Reading the interface of a minibinder against Ribonuclease HI

The starting design was a helical minibinder of 92 residues, modelled against Ribonuclease HI, an enzyme that cleaves the RNA of RNA–DNA hybrids. Every structure and outcome here came from computation, not from an assay.

Target sequence: MQEVRIYIETSTIAPRATKADGMYVMEAYEDGKQMLYKGEPVIVYEVMHFEHCNTNIITLTLLIAALERMQKGCIVHIHTRTEHVFWTLKNDWLIGWKKTGWKSARGVAIKNAEMWEKVEYLLNKNEHWDVSEDTHEWKAWMQEKMKRRMEA

Starting binder: MSKEDLIKKFDEIFEEFKEAMRKKGLPAEIVEDIFENLEEHIDAWLDFSDDEEDKEKVLKELKKLLEELKGEDEFEKRREILRKIFKILRKR

The predicted pose of the binder on its target:
């Protein structure tokens, strides 16, 4: 069974930013082992630039982009420390919101409903998914990659 | 206690707390960002969590954590209290 680890990092932890970068790394695994090509991890990544955007939107944009680039039928492991996104996925509020038509208990549309609908749709094309807020080995590399963009 | 009654109680607690944070000099948009995410999680938790006795216990604990947050002036310590709040709003 193919496994994909999606690591999401942002250049800021503040709820909103005038300017921020965001980045995902998708890393291929098979049977719990990191896939290698010529001794190197098999990864795909993208750095994106954001202006006047909150961190929830940044994180969801990156997640959607990663999910759209991957094959269907995988086991997906999502890594994010964006608290709202992490807890929404961890508790799987998406199941409930799909049943309510993407509305809160107060009868109003949930924040970023269209993006969450797309996340739910893309995740359901896979065999399994889960989410973690644990640190990971790519964090320092991803933060450095985003910093070097400013030096160019 | 009905879901509507719990929602009313949370609304009252949040408005009181938002005003207290504004009086401490926090920018209004920062206060709104903090509570916007939290309100959405409380609403989801009220809708999708099944244990009525647990909800009243969680409300009591939430009040305690919000009082701690109101009294905390350091950014990193406020973030730690907010993490505790999100943790008690998990699906059971």
């Amino acid at each position: 069974m193919q496994e994909v680890r999606i690591y999401i990092e942002t250049s800021t932890i503040a709820p909103r930013a005038t300017k921020a970068d965001g980045m995902y790394v998708m890393e291929a695994y098979e049977d719990g082992k990191q896939m290698l090509y010529k001794g190197e991890p098999v990864i795909v990544y993208e750095v994106m630039h954001f202006e006047h955007c909150n961190t929830n939107i940044i994180t969801l944009t990156l997640l959607i982009a990663a999910l759209e680039r991957m094959q269907k039928g995988c086991i997906v492991h999502i890594h994010t420390r964006t608290e709202h996104v992490f807890w929404t996925l961890k508790n799987d509020w998406l199941i409930g919101w799909k049943k309510t038509g993407w509305k809160s208990a107060r009868g109003v549309a949930i924040k970023n409903a269209e993006m969450w609908e797309k996340v739910e749709y893309l995740l359901n094309k896979n065999e399994h998914w889960d989410v973690s807020e644990d640190t990971h080995e790519w964090k320092a590399w991803m933060q450095e990659k985003m910093k070097r963009r400013m030096e160019a | 206690m009905s879901k509507e009654d719990l929602i009313k109680k949370f609304d009252e607690i949040f408005e009181e707390f938002k005003e207290a944070m504004r009086k401490k000099g926090l920018p209004a948009e920062i206060v709104e960002d903090i509570f916007e995410n939290l309100e959405e999680h409380i609403d989801a938790w009220l809708d999708f969590s099944d244990d009525e006795e647990d909800k009243e216990k969680v409300l009591k604990e939430l009040k305690k954590l919000l009082e701690e947050l109101k009294g905390e002036d350091e950014f990193e310590k406020r973030r730690e209290i907010l993490r505790k709040i999100f943790k008690i709003l998990r699906k059971r």

The binder's helix 2 lay across the target's His84, Trp87, Trp93 and Trp97, with acidic side chains reaching target Arg16, Arg106 and Lys111. Helix 1 also met target Arg106, and helix 4 sat against target Glu83 and Trp87. Each mutant was built on the best design so far, called the baseline.

1. Predicted affinity after His41→Phe + Arg90→Ala stood below that of the baseline. In helix 2, His41 had hydrogen-bonded to target His84, Thr88 and Trp93. Phenylalanine still packed among the aromatic rings but could not make those bonds, a plausible cost. Ala90, in helix 4, rested on target Trp87, which arginine had only grazed.

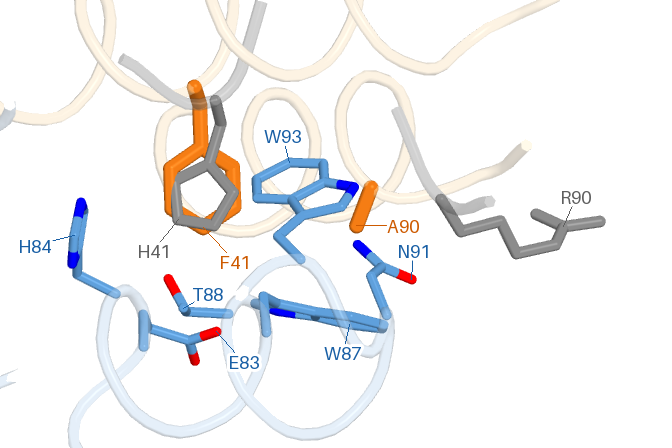
His41→Phe + Arg90→Ala near target His84, Trp87 and Trp93, with old side chains gray, new ones orange and target residues blue. The close-ups each come from a single predicted structure, whose polar contacts are dashed; the text goes by what most predictions agree on, which may be fewer bonds.

2. With Asp33→Glu + Asn37→Asp + Arg83→Gln, modelled binding was essentially unaffected. In helix 2, Glu33 kept the salt bridge to target Arg16, and Asp37 added one to target Lys111. In helix 4, Gln83 gave up salt bridges to target Glu83 and Glu133 but also removed a positive charge near target Arg81. Gains and losses may have cancelled.

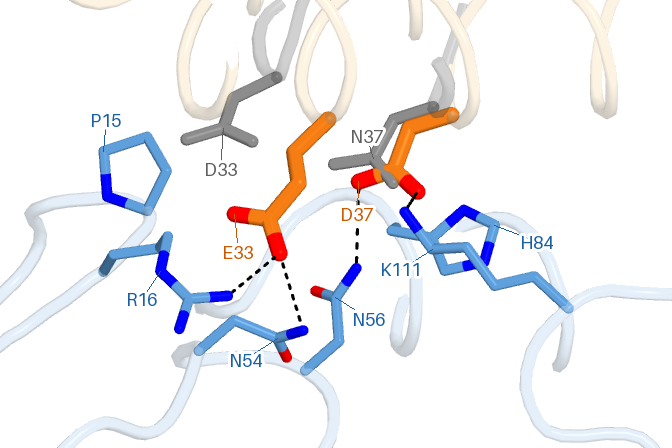
Asp33→Glu + Asn37→Asp near target Arg16, Asn56 and Lys111.

3. For Arg79→Glu + Arg83→Leu, computed binding deteriorated sharply. These helix 4 arginines had touched target Ile13 and Glu83, respectively, and neither replacement held a steady contact. Since glutamine at 83 had been tolerated in other company, the loss of that charge seemed an incomplete explanation.

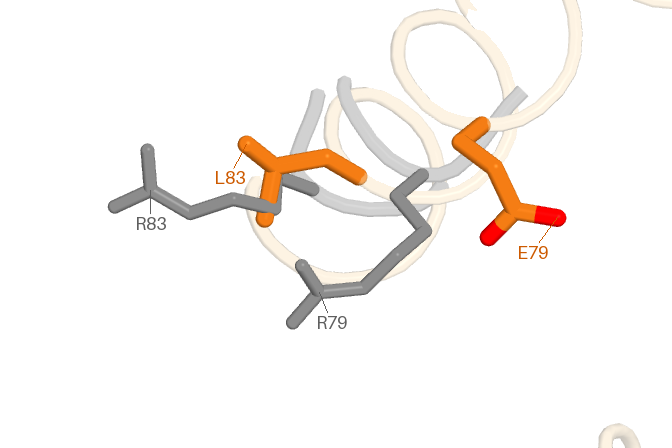
Arg79→Glu + Arg83→Leu, with the old binder laid onto the new pose and no target residue close enough to draw.

4. The binder was changed by Ala44→Gly + Lys91→Ser, and predicted binding was impaired. Removing the methyl group at 44, in helix 2, left little contact with target Trp93 and Trp97. Ser91, in the terminal loop, lost lysine's hold on target Asn91 and Trp93. The pose also shifted.

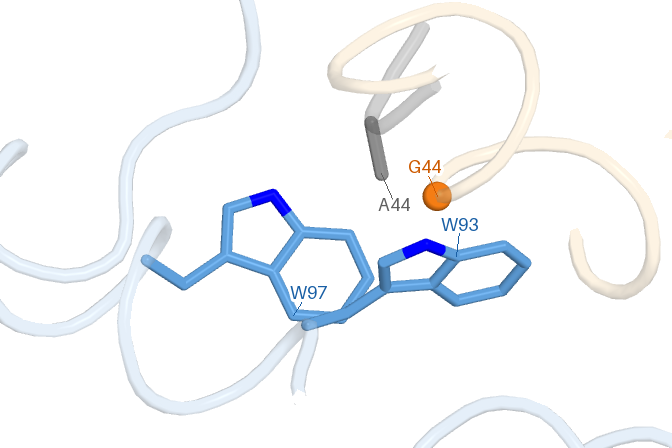
Ala44→Gly beside target Trp93 and Trp97.

5. Expected affinity after Ala44→Gly + Phe48→His + Arg90→Ala stood above that of the baseline. Phe48 had simply packed around target Trp93 and Trp97. Histidine kept a ring against both and added a hydrogen bond to the Trp93 backbone, which may have helped. Gly44 only brushed those tryptophans, while Ala90 settled on target Trp87. No mutation could be credited alone, and all three were carried into the new baseline.

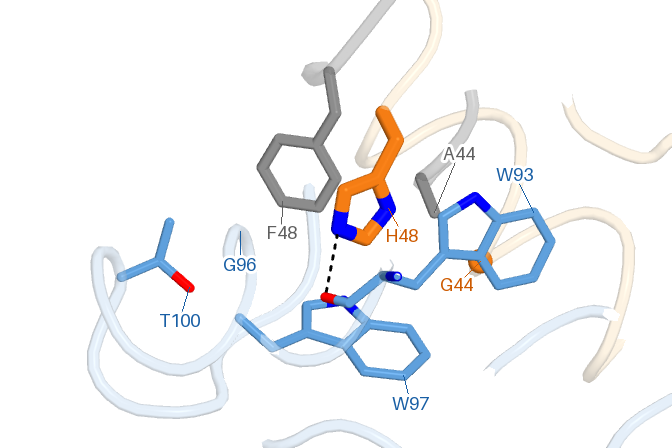
Phe48→His + Ala44→Gly near target Trp93, Gly96 and Trp97.

6. Glu40→Leu + Val58→Ala greatly diminished modelled binding. From helix 2, Glu40 had hydrogen-bonded to target Asn56, His84 and Asn112. Leucine retained the packing on target His84 and Lys111 but offered this polar pocket no bonding partner. Position 58, in helix 3, had no lasting target contact either way, so any effect there was presumably indirect.

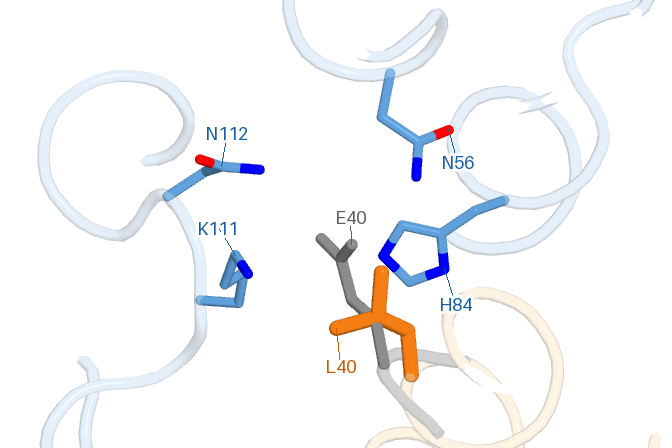
Glu40→Leu among target Asn56, His84, Lys111 and Asn112.

7. For Glu40→Leu + His41→Phe, computed binding remained about the same. Both positions lost their hydrogen bonds, while Phe41 packed on target Glu83, His84 and Trp87. The contacts did not explain this tolerance, but it showed that those bonds were not indispensable in every combination. The baseline was kept.

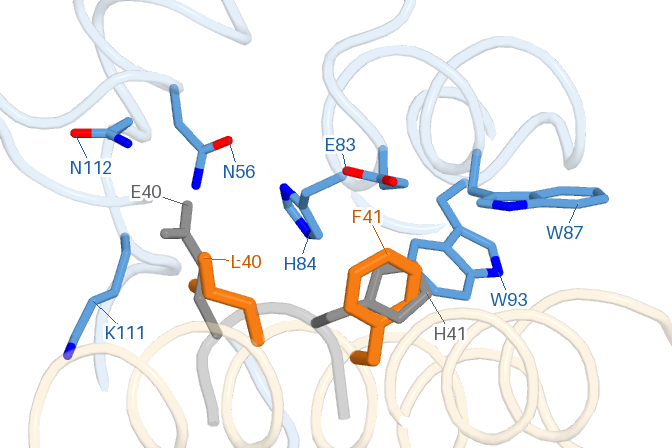
Glu40→Leu + His41→Phe near target Asn56, His84 and Trp87.

8. Changing the binder by Glu4→Lys + Glu40→Leu impaired predicted binding. Position 4, in helix 1, stayed clear of the target. Leu40 again packed without glutamate's hydrogen bonds, and His41 lost its packing on target His84, as in mutant 6. Leucine may have been a poor neighbour for that histidine.

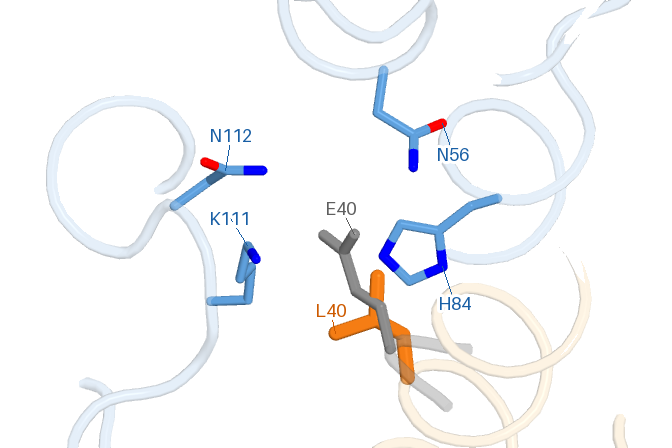
Glu40→Leu beside target Asn56, His84 and Asn112.

9. Expected affinity after Gly44→Leu + Arg83→Asn + Lys87→Trp stood far below that of the baseline. The binder could not be placed reliably, so the new contacts were unknown. Gly44 had faced target Trp93 and Trp97, Arg83 had paired with target acids, and Lys87 had lain on target Trp87. Crowding by leucine or tryptophan was one possible cause.

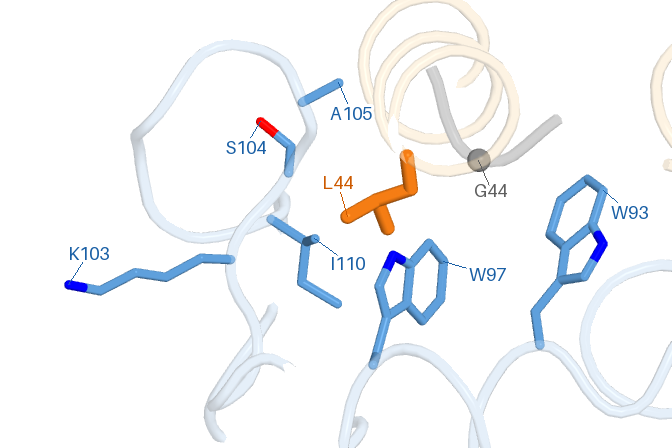
Gly44→Leu laid onto the earlier pose, near target Trp93, Trp97 and Ile110.

10. With Glu40→Arg + Ala90→Asp + Lys91→Ile, modelled binding was much diminished. Arg40 lost glutamate's hydrogen bonds and brought a positive charge against target Lys111. Asp90 put a carboxylate on the ring of target Trp87, and Ile91 loosened the contact with target Asn91. Either new charge could have been unfavorable.

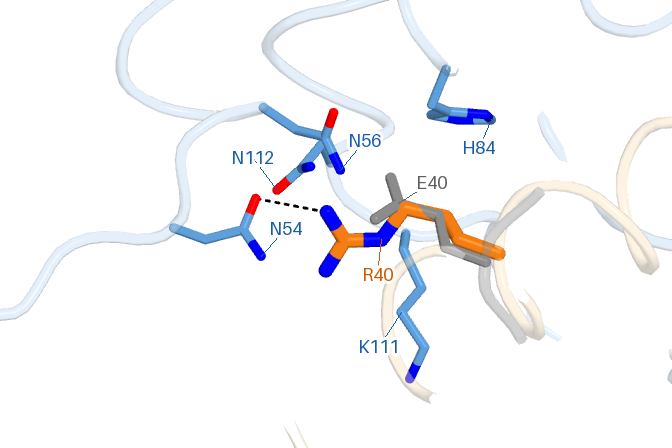
Glu40→Arg near target Asn56, His84 and Lys111.

11. For Asp43→Glu + Asp47→Glu + Lys91→Met, computed binding deteriorated steeply. In helix 2, Glu43 still formed a salt bridge with target Arg106 but no longer packed on it. Glu47 kept the hydrogen bond to target Trp97 and lost the one to the target's Ala105 backbone. Met91 left target Asn91. The charges of the acids were conserved, suggesting that their length mattered.

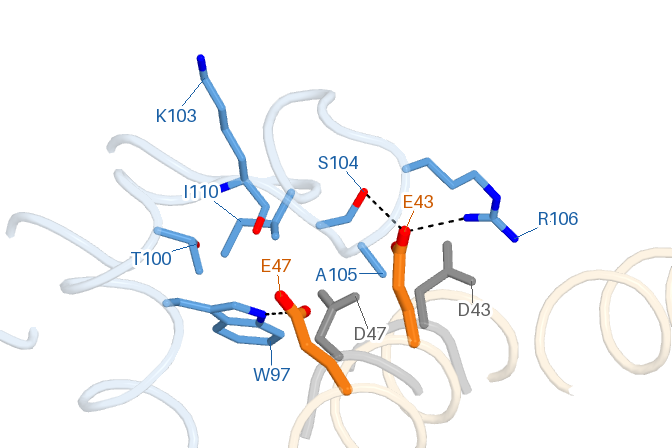
Asp43→Glu + Asp47→Glu near target Trp97, Ser104, Ala105 and Arg106.

12. The binder was changed by Ile34→Val + His48→Asp, with a large predicted impairment. Position 34, in helix 2, only skimmed target Pro15 before and after. Asp48 still touched target Trp93 but lost the bond to its backbone and the packing on target Trp97. A carboxylate, lacking both a ring and a hydrogen-bond donor, probably suited this site poorly.

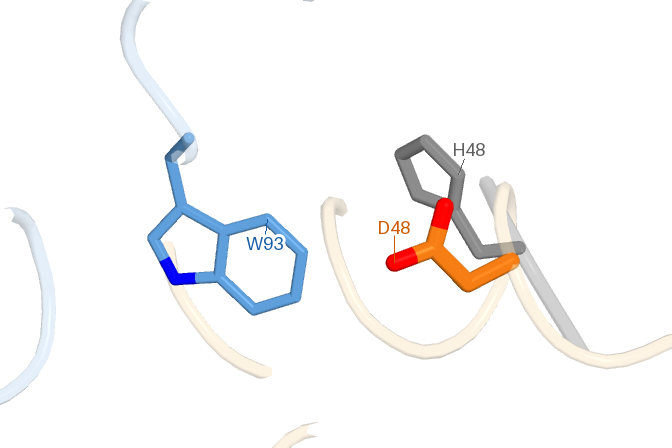
His48→Asp beside target Trp93, with the old binder laid onto the new pose.

13. Expected affinity after Asp43→Thr + Asp47→Glu stood well below that of the baseline. Thr43 traded the salt bridge with target Arg106 for a hydrogen bond. Glu47 lost its bonds to target Trp97 and Ala105, and the binder moved. Together with mutant 11, this suggested that the target loop preferred short acids, although neither position was varied alone.

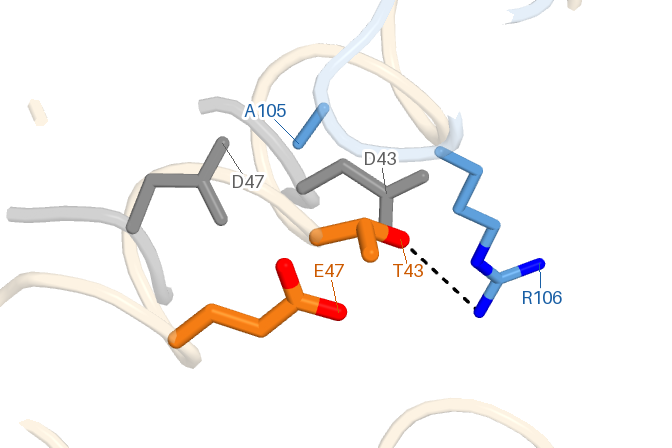
Asp43→Thr + Asp47→Glu near target Ala105 and Arg106, with the old binder laid onto the new pose.

14. Asp11→Glu + His41→Phe strongly diminished modelled binding. Glu11, in helix 1, preserved the salt bridge to target Arg106. Phe41 packed on the same rings as histidine but lost the hydrogen bond to target His84. Given mutant 7, that loss alone did not readily explain so large a drop.

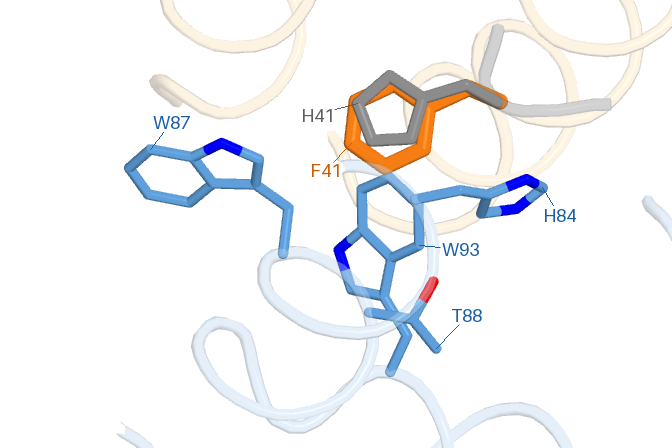
His41→Phe among target His84, Trp87 and Trp93.

15. For Asp43→Trp + His48→Met, computed binding deteriorated severely, and no trustworthy pose emerged. The mutations removed the acid that had paired with target Arg106 and the ring that had bonded to the target's Trp93 backbone. Losing both anchors, or adding tryptophan's bulk, may have been responsible.

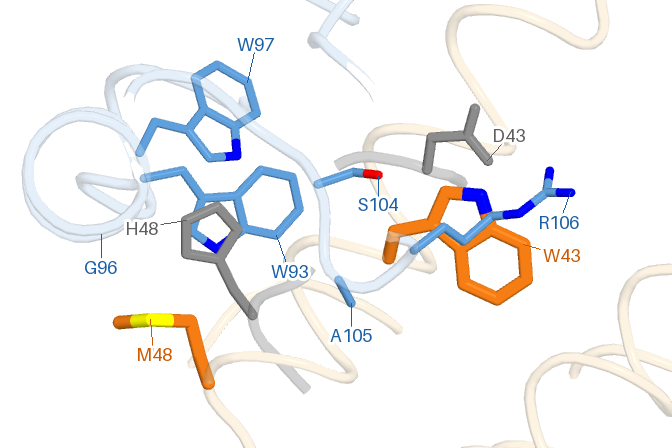
Asp43→Trp + His48→Met near target Trp93, Trp97 and Arg106.

16. Changing the binder by Ile7→Phe + Trp45→Tyr enhanced predicted binding. In helix 1, Phe7 packed on target Ala105 and Arg106 as isoleucine had, perhaps giving the arginine a better, aromatic surface. In helix 2, Tyr45 made lighter contact with target Trp93 than tryptophan had. Elsewhere, binder Glu29 reached target Ala17 and binder Asp33 bonded to the target's Thr55 backbone. The mutations shared the credit, and this mutant became the baseline.

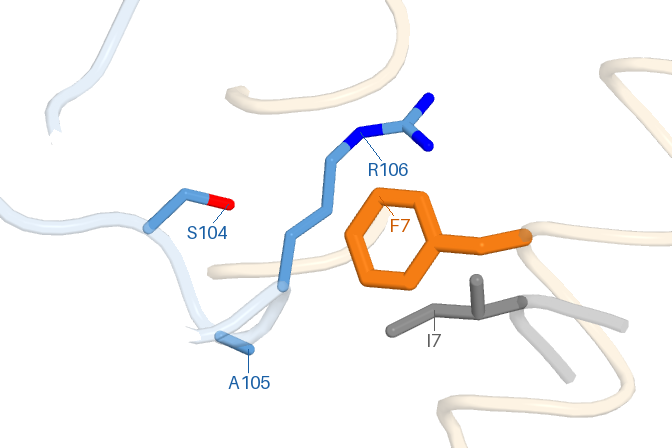
Ile7→Phe beside target Ser104, Ala105 and Arg106.

17. Expected affinity after Phe7→Gln + Glu36→Thr + His41→Phe stood far below that of the baseline. Gln7 lost most of the packing on target Ala105 and Arg106. The shorter Thr36, in helix 2, dropped the hydrogen bond to target Asn54, and Phe41 dropped the one to target His84. These losses probably added up.

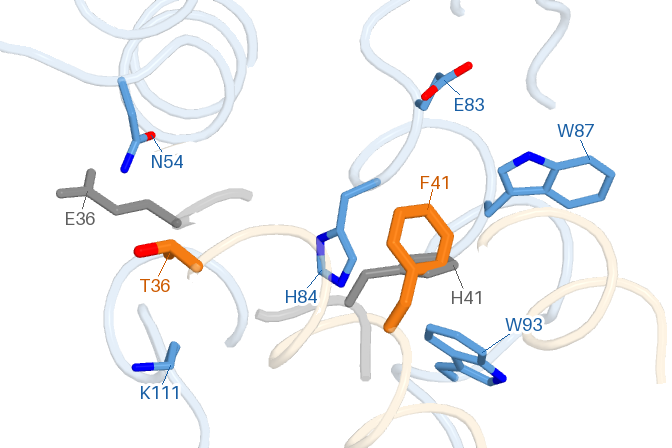
His41→Phe + Glu36→Thr near target Asn54, His84 and Trp87.

18. With Glu29→Asp + Tyr45→Gln + Arg92→Ser, modelled binding was greatly diminished. In helix 2, Glu29 had rested on target Ala17 and Tyr45 had grazed target Trp93. The terminal Arg92 had bonded to the target's Asn91 backbone. The mutant had no dependable pose, so contacts could not identify the cause.

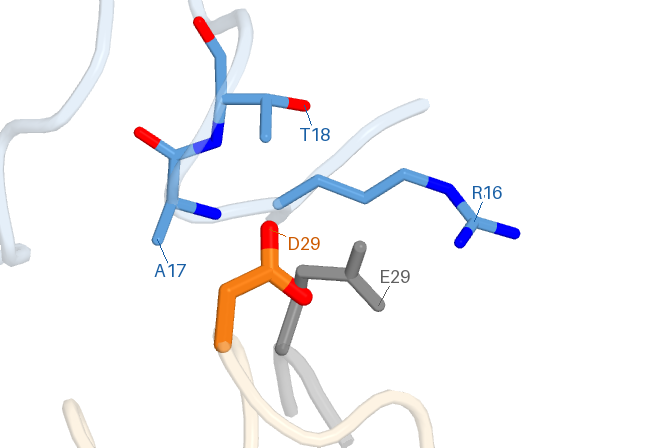
Glu29→Asp laid onto the earlier pose, near target Arg16, Ala17 and Thr18.

The best design overall was mutant 16, which carried Ile7→Phe + Ala44→Gly + Trp45→Tyr + Phe48→His + Arg90→Ala. Its interface was modelled with confidence, and its predicted binding was far better than that of the starting design.

Final binder: MSKEDLFKKFDEIFEEFKEAMRKKGLPAEIVEDIFENLEEHIDGYLDHSDDEEDKEKVLKELKKLLEELKGEDEFEKRREILRKIFKILAKR

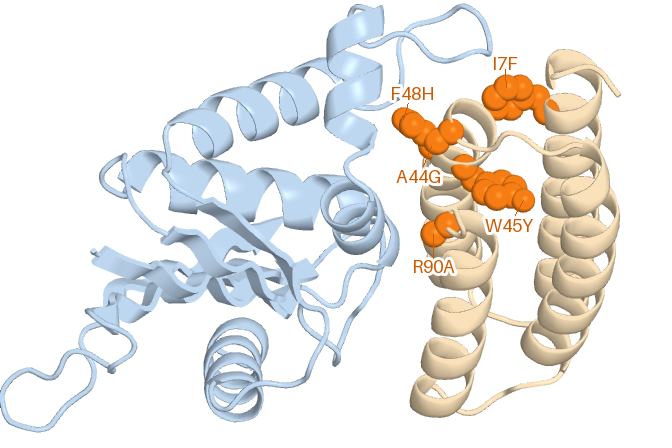
The final complex, with the target pale blue, the binder pale orange and side chains that differ from the start as orange spheres.

What the predictions favored was inferred from mutations made in groups. Helix 2 carried most of the interface. Against the target's aromatic patch of His84, Trp87, Trp93 and Trp97, the preferred binder residues were histidines at 41 and 48, able both to pack and to hydrogen-bond, with small residues at 44 and 90 and an aromatic ring at 45. The target loop from Ser104 to Arg106 was best met by aspartates at binder positions 11, 43 and 47 and a hydrophobic side chain, preferably phenylalanine, at 7. Binder Glu40 suited the polar pocket at target Asn56 and Asn112, supported by Asp33, Glu36 and Asn37 along target Asn54 to Asn56.

The predictions argued against mutants with bulk at 43 or 44, longer acids at 43 and 47, a positive charge at 40, an acid at 48 or 90, or both arginines at 79 and 83 removed. Nonpolar replacements at 40 and 41 broke even only when made together.